# A nanobody against a Streptomyces MmcQ/YjbR family protein

The target, an MmcQ/YjbR family DNA-binding protein or one domain of it: MSASGDRLQDTARRAALALPDVSHGYPFTPGLDVYKVAGKVFLIVTDDPDEQIITVKCEPEHARAHVRGYASITPGRYLDKRHWISLGPGPGITERLITDAVEDSYDLVAERLPRPAPRVRRARRRRVVPEPPADPRRLRQGQ

The starting nanobody: EVQLVESGGGVVQPGGSLRLSCVASRIIVEYEFMAWYRQTPGNQRDWLATIDVDGNTNYADSVKGRFTVSRDNAKNTVYLQMNSLRPEDTALYYCRDFVDGYWGQGTLVTVSS

Folding the sequences together gives this model.
């Protein structure tokens, strides 16, 4: 009966919808709310009360660091394990981390296409310098 | 750019079986979440099945237990094994890559009574 999974997924949805030219829906399966920019996926919200995760694109070095550093971050469900991570509710999964993960995924996906005009969605880019993990649940790192 | 080519469609009696193939023009099947859809004239494409990078599968209720999705990464191919076919399975069948949204051209399956 924890609302932390709801808060994680609501935070991710808000972050995605604040970005320009985003569409979303259930184009592939009824359980996956898929967020796209220019036809390409950057966020998947898993619409399952028993698995309240989000999945985002991430550079491989950063993906490995997140998986090692956060008990609730795993190699991405559904997709290439090198370039995608999944975030569940858990220690250190703050609103800032979620928002940064979504925005970073959007930027990676948008950079693979002709760039749109500069976006006016925030005053400054917040690429947070990684802090030490709050709970390094190392026995759970693999998938 | 990726091209997807479906094949293996044909005419079959109710209760019969067919195996569809989806071949990609580049090596993507190992790294992409792949899905099967079908479409009848005048209707939206209906999702049928998915297979993720780890080989986990999901199915629409209408085909669960009768259809099986699989893949062969060495051949860059996704398969749809269709058993116990019914007249309502008659449709144009498509595969699709999840991330970039490429579609194949489709292969026709006709289940005639």
């Amino acid at each position: 009966m924890s609302a932390s999974g709801d808060r994680l997924q609501d935070t991710a949805r808000r972050a995605a919808l604040a970005l320009p030219d985003v569409s979303h829906g259930y184009p592939f399966t009824p359980g996956l709310d898929v967020y796209k920019v220019a036809g390409k996926v950057f966020l998947i919200v898993t619409d399952d009360p028993d698995e309240q995760i989000i999945t985002v694109k991430c550079e491989p070095e950063h993906a490995r660091a997140h998986v090692r550093g956060y008990a609730s971050i795993t190699p991405g469900r559904y997709l290439d394990k090198r370039h995608w991570i999944s975030l569940g509710p858990g220690p250190g999964i703050t609103e800032r981390l979620i928002t940064d993960a979504v925005e970073d995924s959007y930027d990676l996906v948008a950079e693979r296409l002709p760039r749109p005009a500069p976006r006016v969605r925030r005053a400054r880019r917040r690429r947070v310098v990684p802090e030490p993990p709050a709970d390094p649940r190392r026995l759970r790192q693999g998938q | 750019e990726v091209q997807l080519v479906e094949s293996g469609g044909g005419v079959v009696q109710p209760g019969g079986s067919l195996r569809l193939s989806c071949v990609a023009s580049r090596i993507i099947v190992e790294y992409e979440f792949m899905a099967w859809y079908r479409q009848t004239p005048g209707n939206q494409r209906d999702w049928l099945a998915t297979i993720d990078v780890d080989g986990n599968t999901n199915y629409a209720d209408s085909v669960k237990g009768r259809f099986t999705v699989s893949r062969d990464n060495a051949k860059n191919t996704v398969y749809l094994q269709m058993n116990s076919l019914r007249p309502e399975d008659t449709a144009l069948y498509y595969c699709r890559d999840f991330v970039d949204g490429y579609w194949g051209q489709g292969t026709l399956v006709t289940v005639s009574s």

Residues are numbered sequentially along each chain, not by an antibody scheme. The target site has a nonpolar stretch formed by loop residues Phe28, Tyr78 and Leu79 and strand residues Val34, Val41 and Trp84. It also carries positive charge from Lys36, Lys40 and Lys81.

All structures and binding changes here are predicted, and none is measured. Each trial modifies the running best, initially the starting nanobody.

## The nonpolar contacts and their neighbors

Trial 1 combines F33G and F98V. Binder Phe33, in CDR1, rests against target Leu32, Tyr78 and Leu79, while Phe98, in CDR3, touches target Phe28, Val34, Val41, Ile44 and Leu79. The pair is expected to weaken the complex. No reliable placement emerges, perhaps because losing two rings removes too much nonpolar surface.

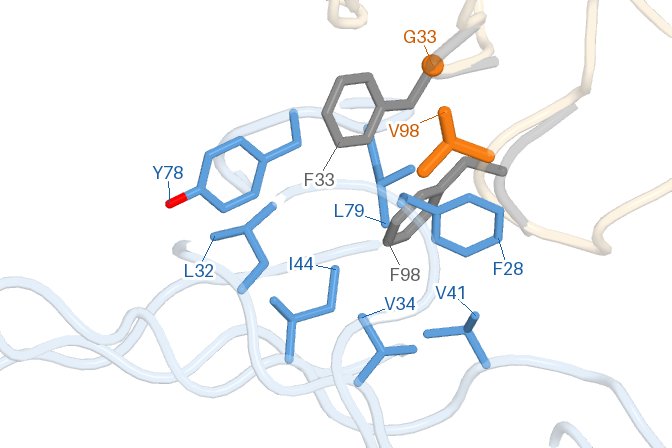
F33G and F98V overlaid on the earlier pose near target Phe28, Val41 and Leu79, with old side chains gray, new ones orange and target residues blue. The close-ups each come from a single predicted structure, whose polar contacts are dashed; the text follows the consensus of the predictions, so the two can differ.

Trial 2 pairs F98L with V99L. Beside Phe98, binder Val99 touches target Leu79 and Trp84 and forms a backbone hydrogen bond with Val41. These changes may leave the binder less potent than the running best, according to the prediction. The pose is uncertain, but since both positions stay hydrophobic, shape may matter here.

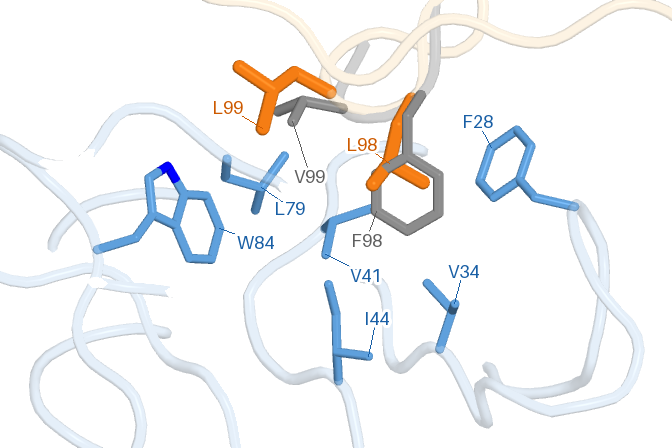
F98L and V99L overlaid on the earlier pose near target Phe28, Val41 and Trp84.

Trial 3 makes T50V and V53T in CDR2. Binder Thr50 touches target Thr29, and Val53 lies against target Tyr78 and Leu79, hydrogen-bonding to Tyr78 backbone to backbone. Predicted binding goes down, and the binder finds no dependable pose. Both swaps roughly preserve shape, so altered polarity at either position is a plausible cause.

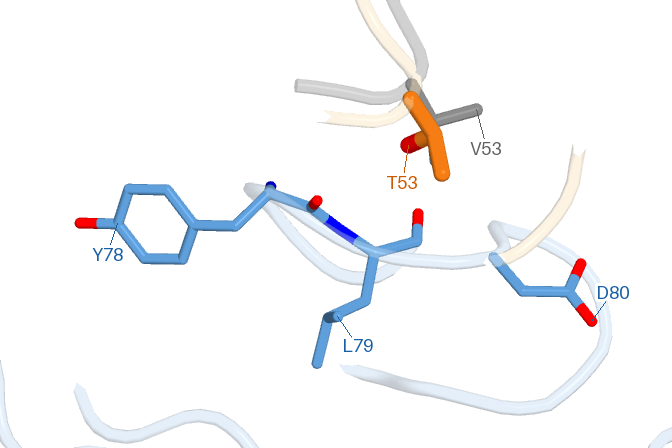
V53T beside target Tyr78, Leu79 and Asp80.

Trial 4 introduces D52Y and F98W. Binder Asp52, in CDR2, sits against target Tyr78, and Phe98 covers the patch around target Val34 and Val41. On this prediction, the changes would make binding weaker. The model cannot place the variant confidently, and either larger side chain could crowd the interface.

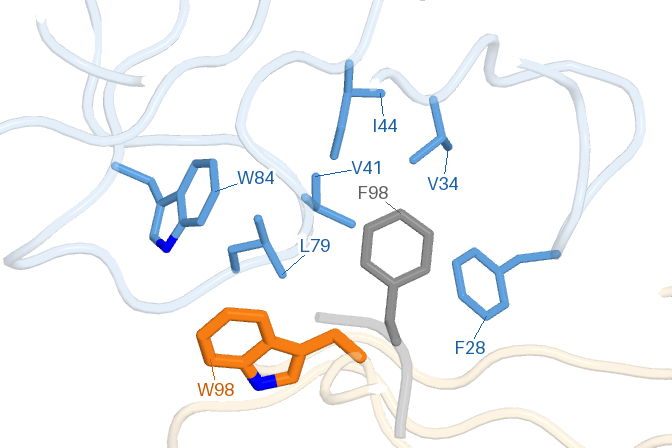
F98W overlaid on the earlier pose near target Phe28, Val34 and Val41.

Trial 5 combines D52N with D97F. Binder Asp52 contacts target Tyr78, whereas Asp97, in CDR3, only grazes target Phe28. The computed verdict is a probable impairment, with no trustworthy pose. Two negative charges disappear near a lysine-rich site, which might contribute.

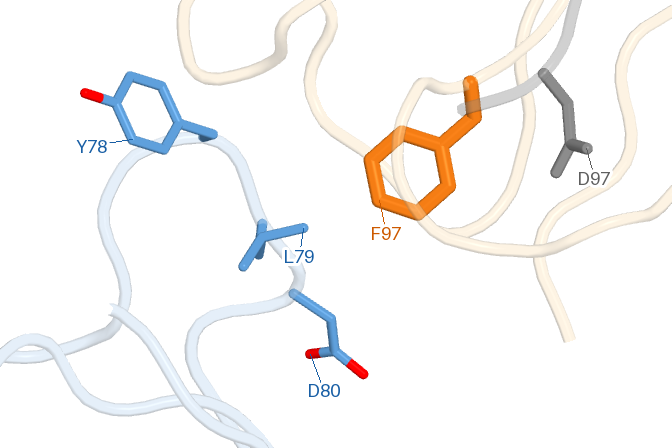
D97F with target Tyr78, Leu79 and Asp80.

Trial 6 makes D54L and F98Y. Binder Asp54, in CDR2, forms a salt bridge with target Lys81, and Phe98 has its nonpolar contacts. The modelled variant engages the target less strongly than the running best, and its position is unresolved. Leucine cannot form the salt bridge, and tyrosine would bring a hydroxyl into nonpolar surroundings. Either could be costly.

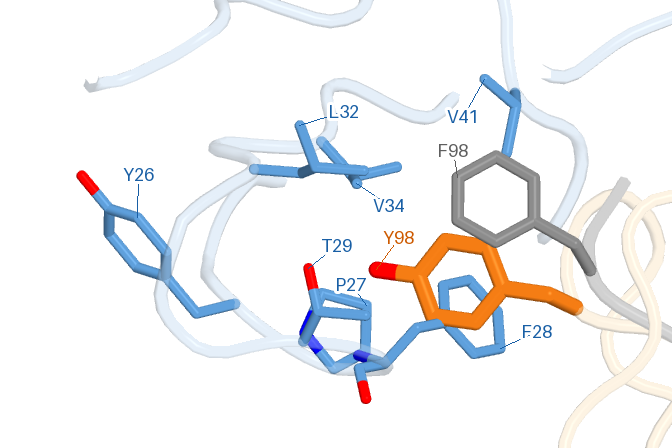
F98Y overlaid on the earlier pose near target Phe28, Val34 and Val41.

Trial 7 pairs F33R with D97E. Binder Phe33 leans on target Leu32, Tyr78 and Leu79, and Asp97 brushes target Phe28. These changes are expected to weaken the complex. No convincing pose results. A charged arginine seems ill suited to those nonpolar neighbors, though the glutamate may share responsibility.

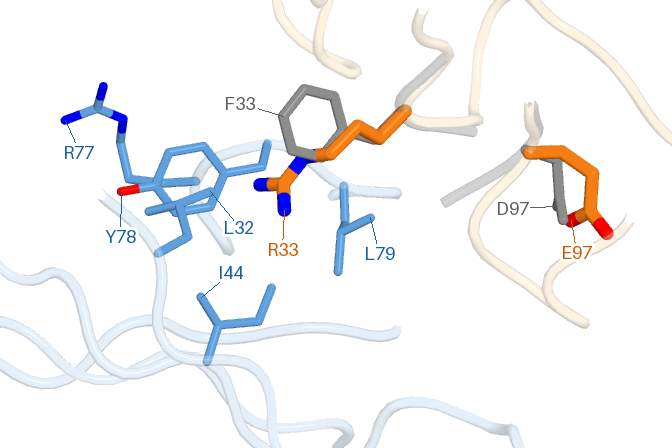
F33R and D97E overlaid on the earlier pose near target Leu32, Tyr78 and Leu79.

## The Tyr78 loop and the lysines

Trial 8 makes D52M alone, replacing the binder aspartate that touches target Tyr78. The prediction suggests a less potent binder, again without a secure pose. Tyrosine and asparagine at this position also appear in poorer variants, so aspartate's charge and compactness may both matter. The starting design remains the running best.

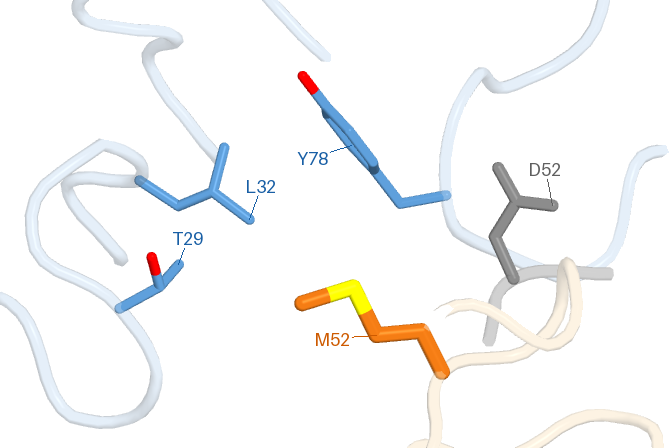
D52M near target Thr29, Leu32 and Tyr78.

Trial 9 combines V53A and R96K. Binder Val53 touches target Tyr78 and Leu79. Arg96, in CDR3, rests on target Phe28 and lies close to the like charge of target Lys36. Predicted binding goes up by a large margin, and this becomes the running best.

The binder shifts. Ala53 keeps the backbone bond to Tyr78 and the Leu79 contact but no longer packs against Tyr78. Lys96 leaves Phe28 while staying near Lys36. Binder Asp54 gains a hydrogen bond to the target's Tyr78 backbone, and framework Tyr37 loses its contacts with target Pro27 and Phe28. The smaller side chains may let CDR2 settle better, but neither change can be credited separately.

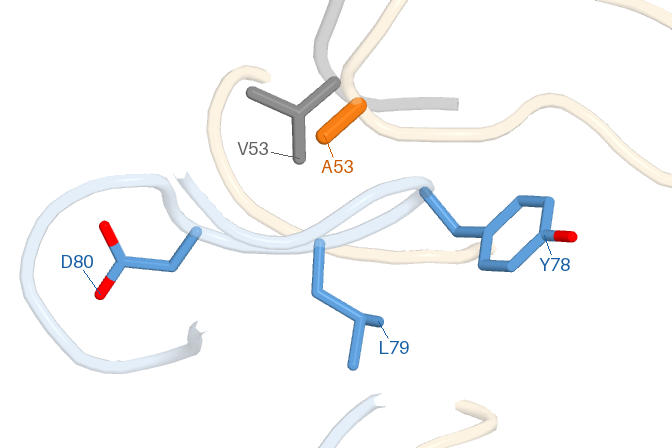
V53A beside target Tyr78, Leu79 and Asp80.

Trial 10 makes D54E. Binder Asp54 now holds both the target's Tyr78 backbone and Lys81. On this prediction, the change would make binding much weaker. Glu54 keeps both interactions, packs against target Arg77 and Lys81, and adds a salt bridge to Arg77, while the pose shifts. These contacts do not explain the loss, although the longer side chain might displace the binder unfavorably.

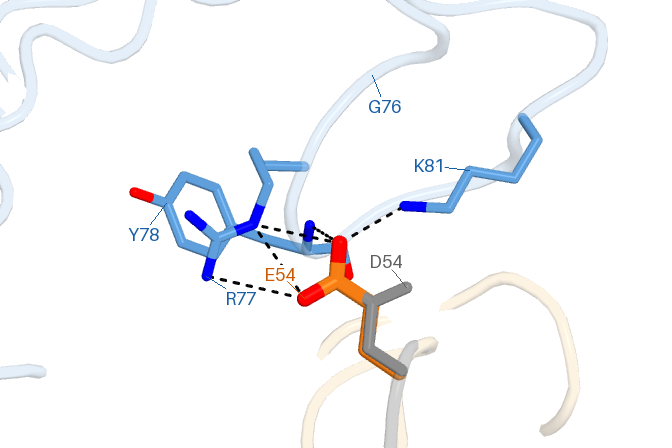
D54E with target Arg77, Tyr78 and Lys81.

Trial 11 makes D100N in CDR3. Binder Asp100 originally formed a salt bridge with target Lys40, but in the running best it reaches that residue only through a backbone hydrogen bond. The computed verdict is a probable improvement, and the change is carried forward. Asn100 retains the bond, the pose moves, and binder Val99 gains packing against target Val41. With the salt bridge already gone, the charge may be dispensable.

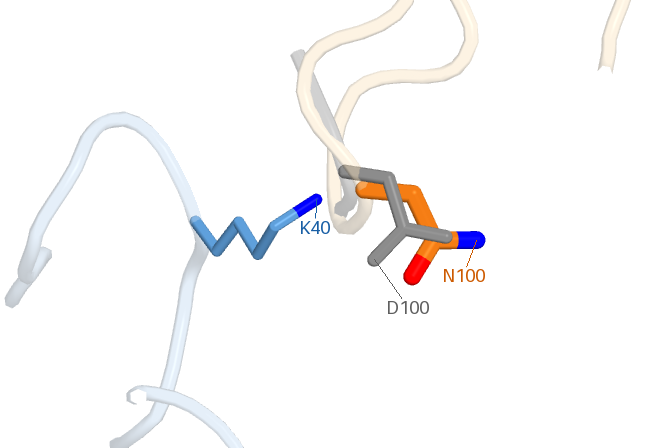
D100N beside target Lys40.

## The contacts from Phe28 to Lys81

Trial 12 pairs T50F with V99A. Binder Thr50 now touches target Phe28. Val99 packs against target Val41, Leu79 and Trp84, alongside its backbone bond to Val41. The modelled variant engages the target more strongly and becomes the running best. In a shifted pose, Phe50 contacts Phe28, while Ala99 keeps only the backbone bond. Contact between the two rings may help, or alanine may make room for a better fit, but the trial cannot separate these effects.

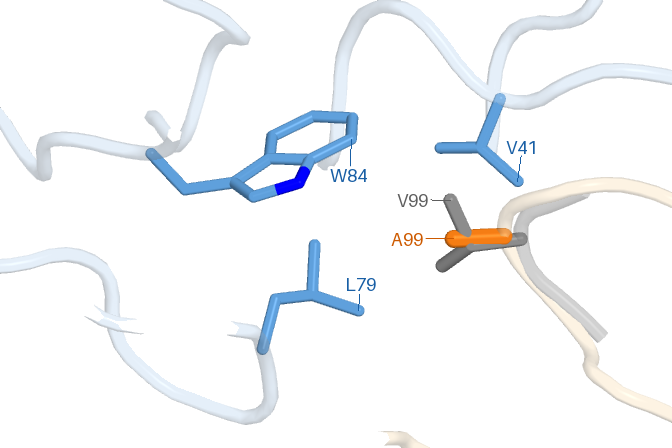
V99A with target Val41, Leu79 and Trp84.

Trial 13 makes D54Q, replacing the binder aspartate that bonds to the target's Tyr78 backbone and pairs with Lys81. The change is expected to weaken the complex. Gln54 hydrogen-bonds to the target backbone at Tyr78 and Leu79 and touches Tyr78 and Lys81, while binder Tyr31 gains contact with target Asp80. The salt bridge is lost, however. Together with D54E, this suggests that the position needs both negative charge and short reach.

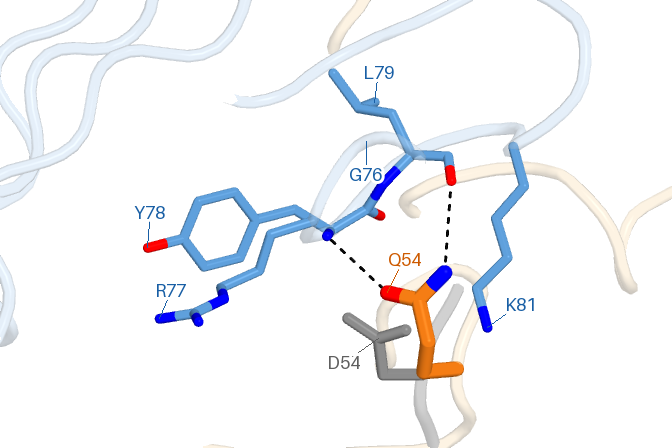
D54Q with target Tyr78, Leu79 and Lys81.

Trial 14 combines F33K and F50L. Binder Phe33 now touches target Phe28, Tyr78 and Leu79, and Phe50 also meets Phe28. The prediction points to a far less potent binder with no reliable placement. Removing two rings and adding a charge probably disrupts the aromatic cluster around target Phe28.

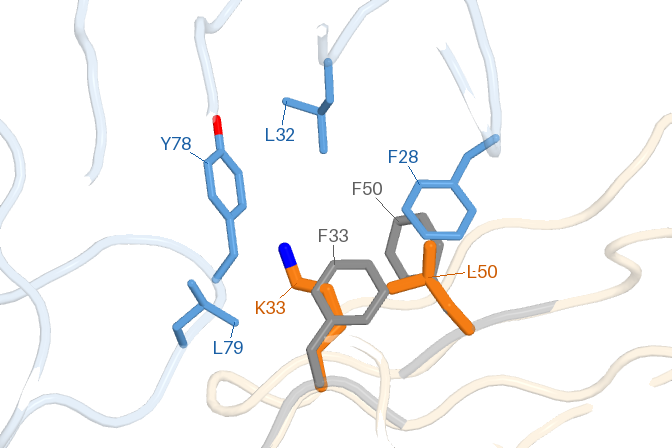
F33K and F50L overlaid on the earlier pose near target Phe28, Tyr78 and Leu79.

Trial 15 makes D52N and F98I. Binder Asp52 still touches target Tyr78, and Phe98 now spans target Pro27, Phe28, Val34, Lys36 and Val41. Predicted binding drops sharply, and the pose is uncertain. Branched isoleucine may not cover what a flat ring does, though the lost charge at position 52 could also contribute.

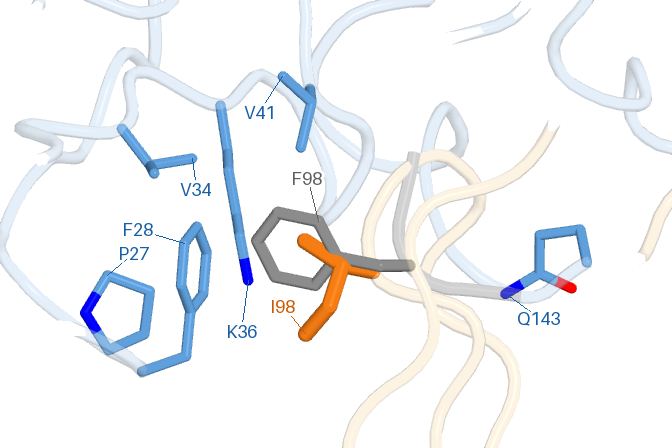
F98I near target Phe28, Val34 and Val41.

Trial 16 makes F98M alone, replacing the binder ring that lies between target Phe28 and Val41. On this prediction, binding would be much weaker. The pose shifts, and Met98 retains only the Phe28 contact. Since smaller, larger and more polar replacements all appear in poorer variants, phenylalanine's particular shape and nonpolar character probably suit this patch.

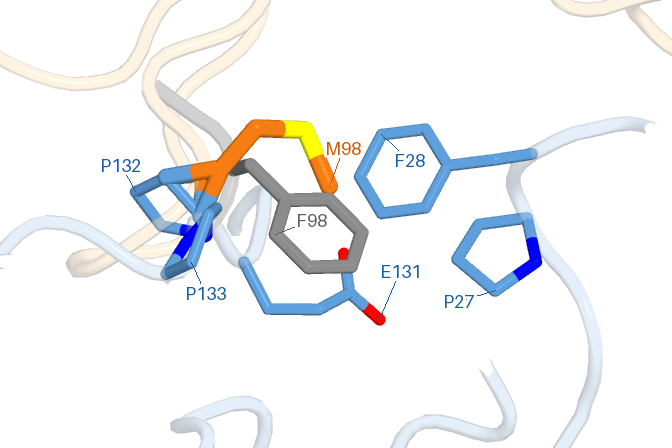
F98M with the old binder overlaid on the new pose, showing target Pro27, Phe28 and Glu131 to Pro133.

## What the target wants from a binder

The best design comes from trial 12 and carries T50F, V53A, R96K, V99A and D100N. It is predicted to bind far better than the start, with a confidently modelled interface.

Its sequence: EVQLVESGGGVVQPGGSLRLSCVASRIIVEYEFMAWYRQTPGNQRDWLAFIDADGNTNYADSVKGRFTVSRDNAKNTVYLQMNSLRPEDTALYYCKDFANGYWGQGTLVTVSS

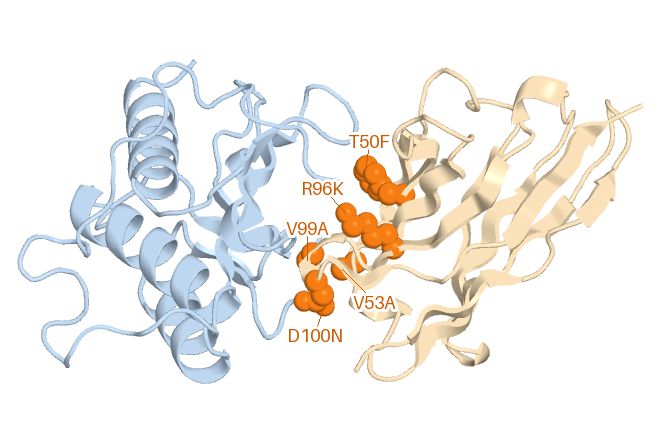
The final complex, with the target pale blue, the binder pale orange and side chains that differ from the start as orange spheres.

The predictions favor an aromatic cluster around target Phe28, supplied by binder Phe33, Trp47, Phe50 and Phe98. The evidence is clearest for Phe98, which also reaches target Val34 and Val41. Phe33 and Phe50 are altered only in pairs, and Trp47 is untested.

Along the target's Tyr78 loop, they favor short acidic residues at binder positions 52 and 54, with Asp54 meeting both the Tyr78 backbone and Lys81. Backbone hydrogen bonds join binder Tyr31, Ala53 and Ala99 to target Asp80, Tyr78 and Val41, respectively, and small side chains appear sufficient at 53 and 99. Neutral asparagine is preferred to aspartate at binder position 100. Lys96 belongs to a favorable pair, although it remains near the like charge of target Lys36.

The predictions argue against replacing binder Phe98 or Asp52, putting glycine or a positive charge at position 33, and lengthening or neutralizing Asp54, even when the replacement makes additional contacts.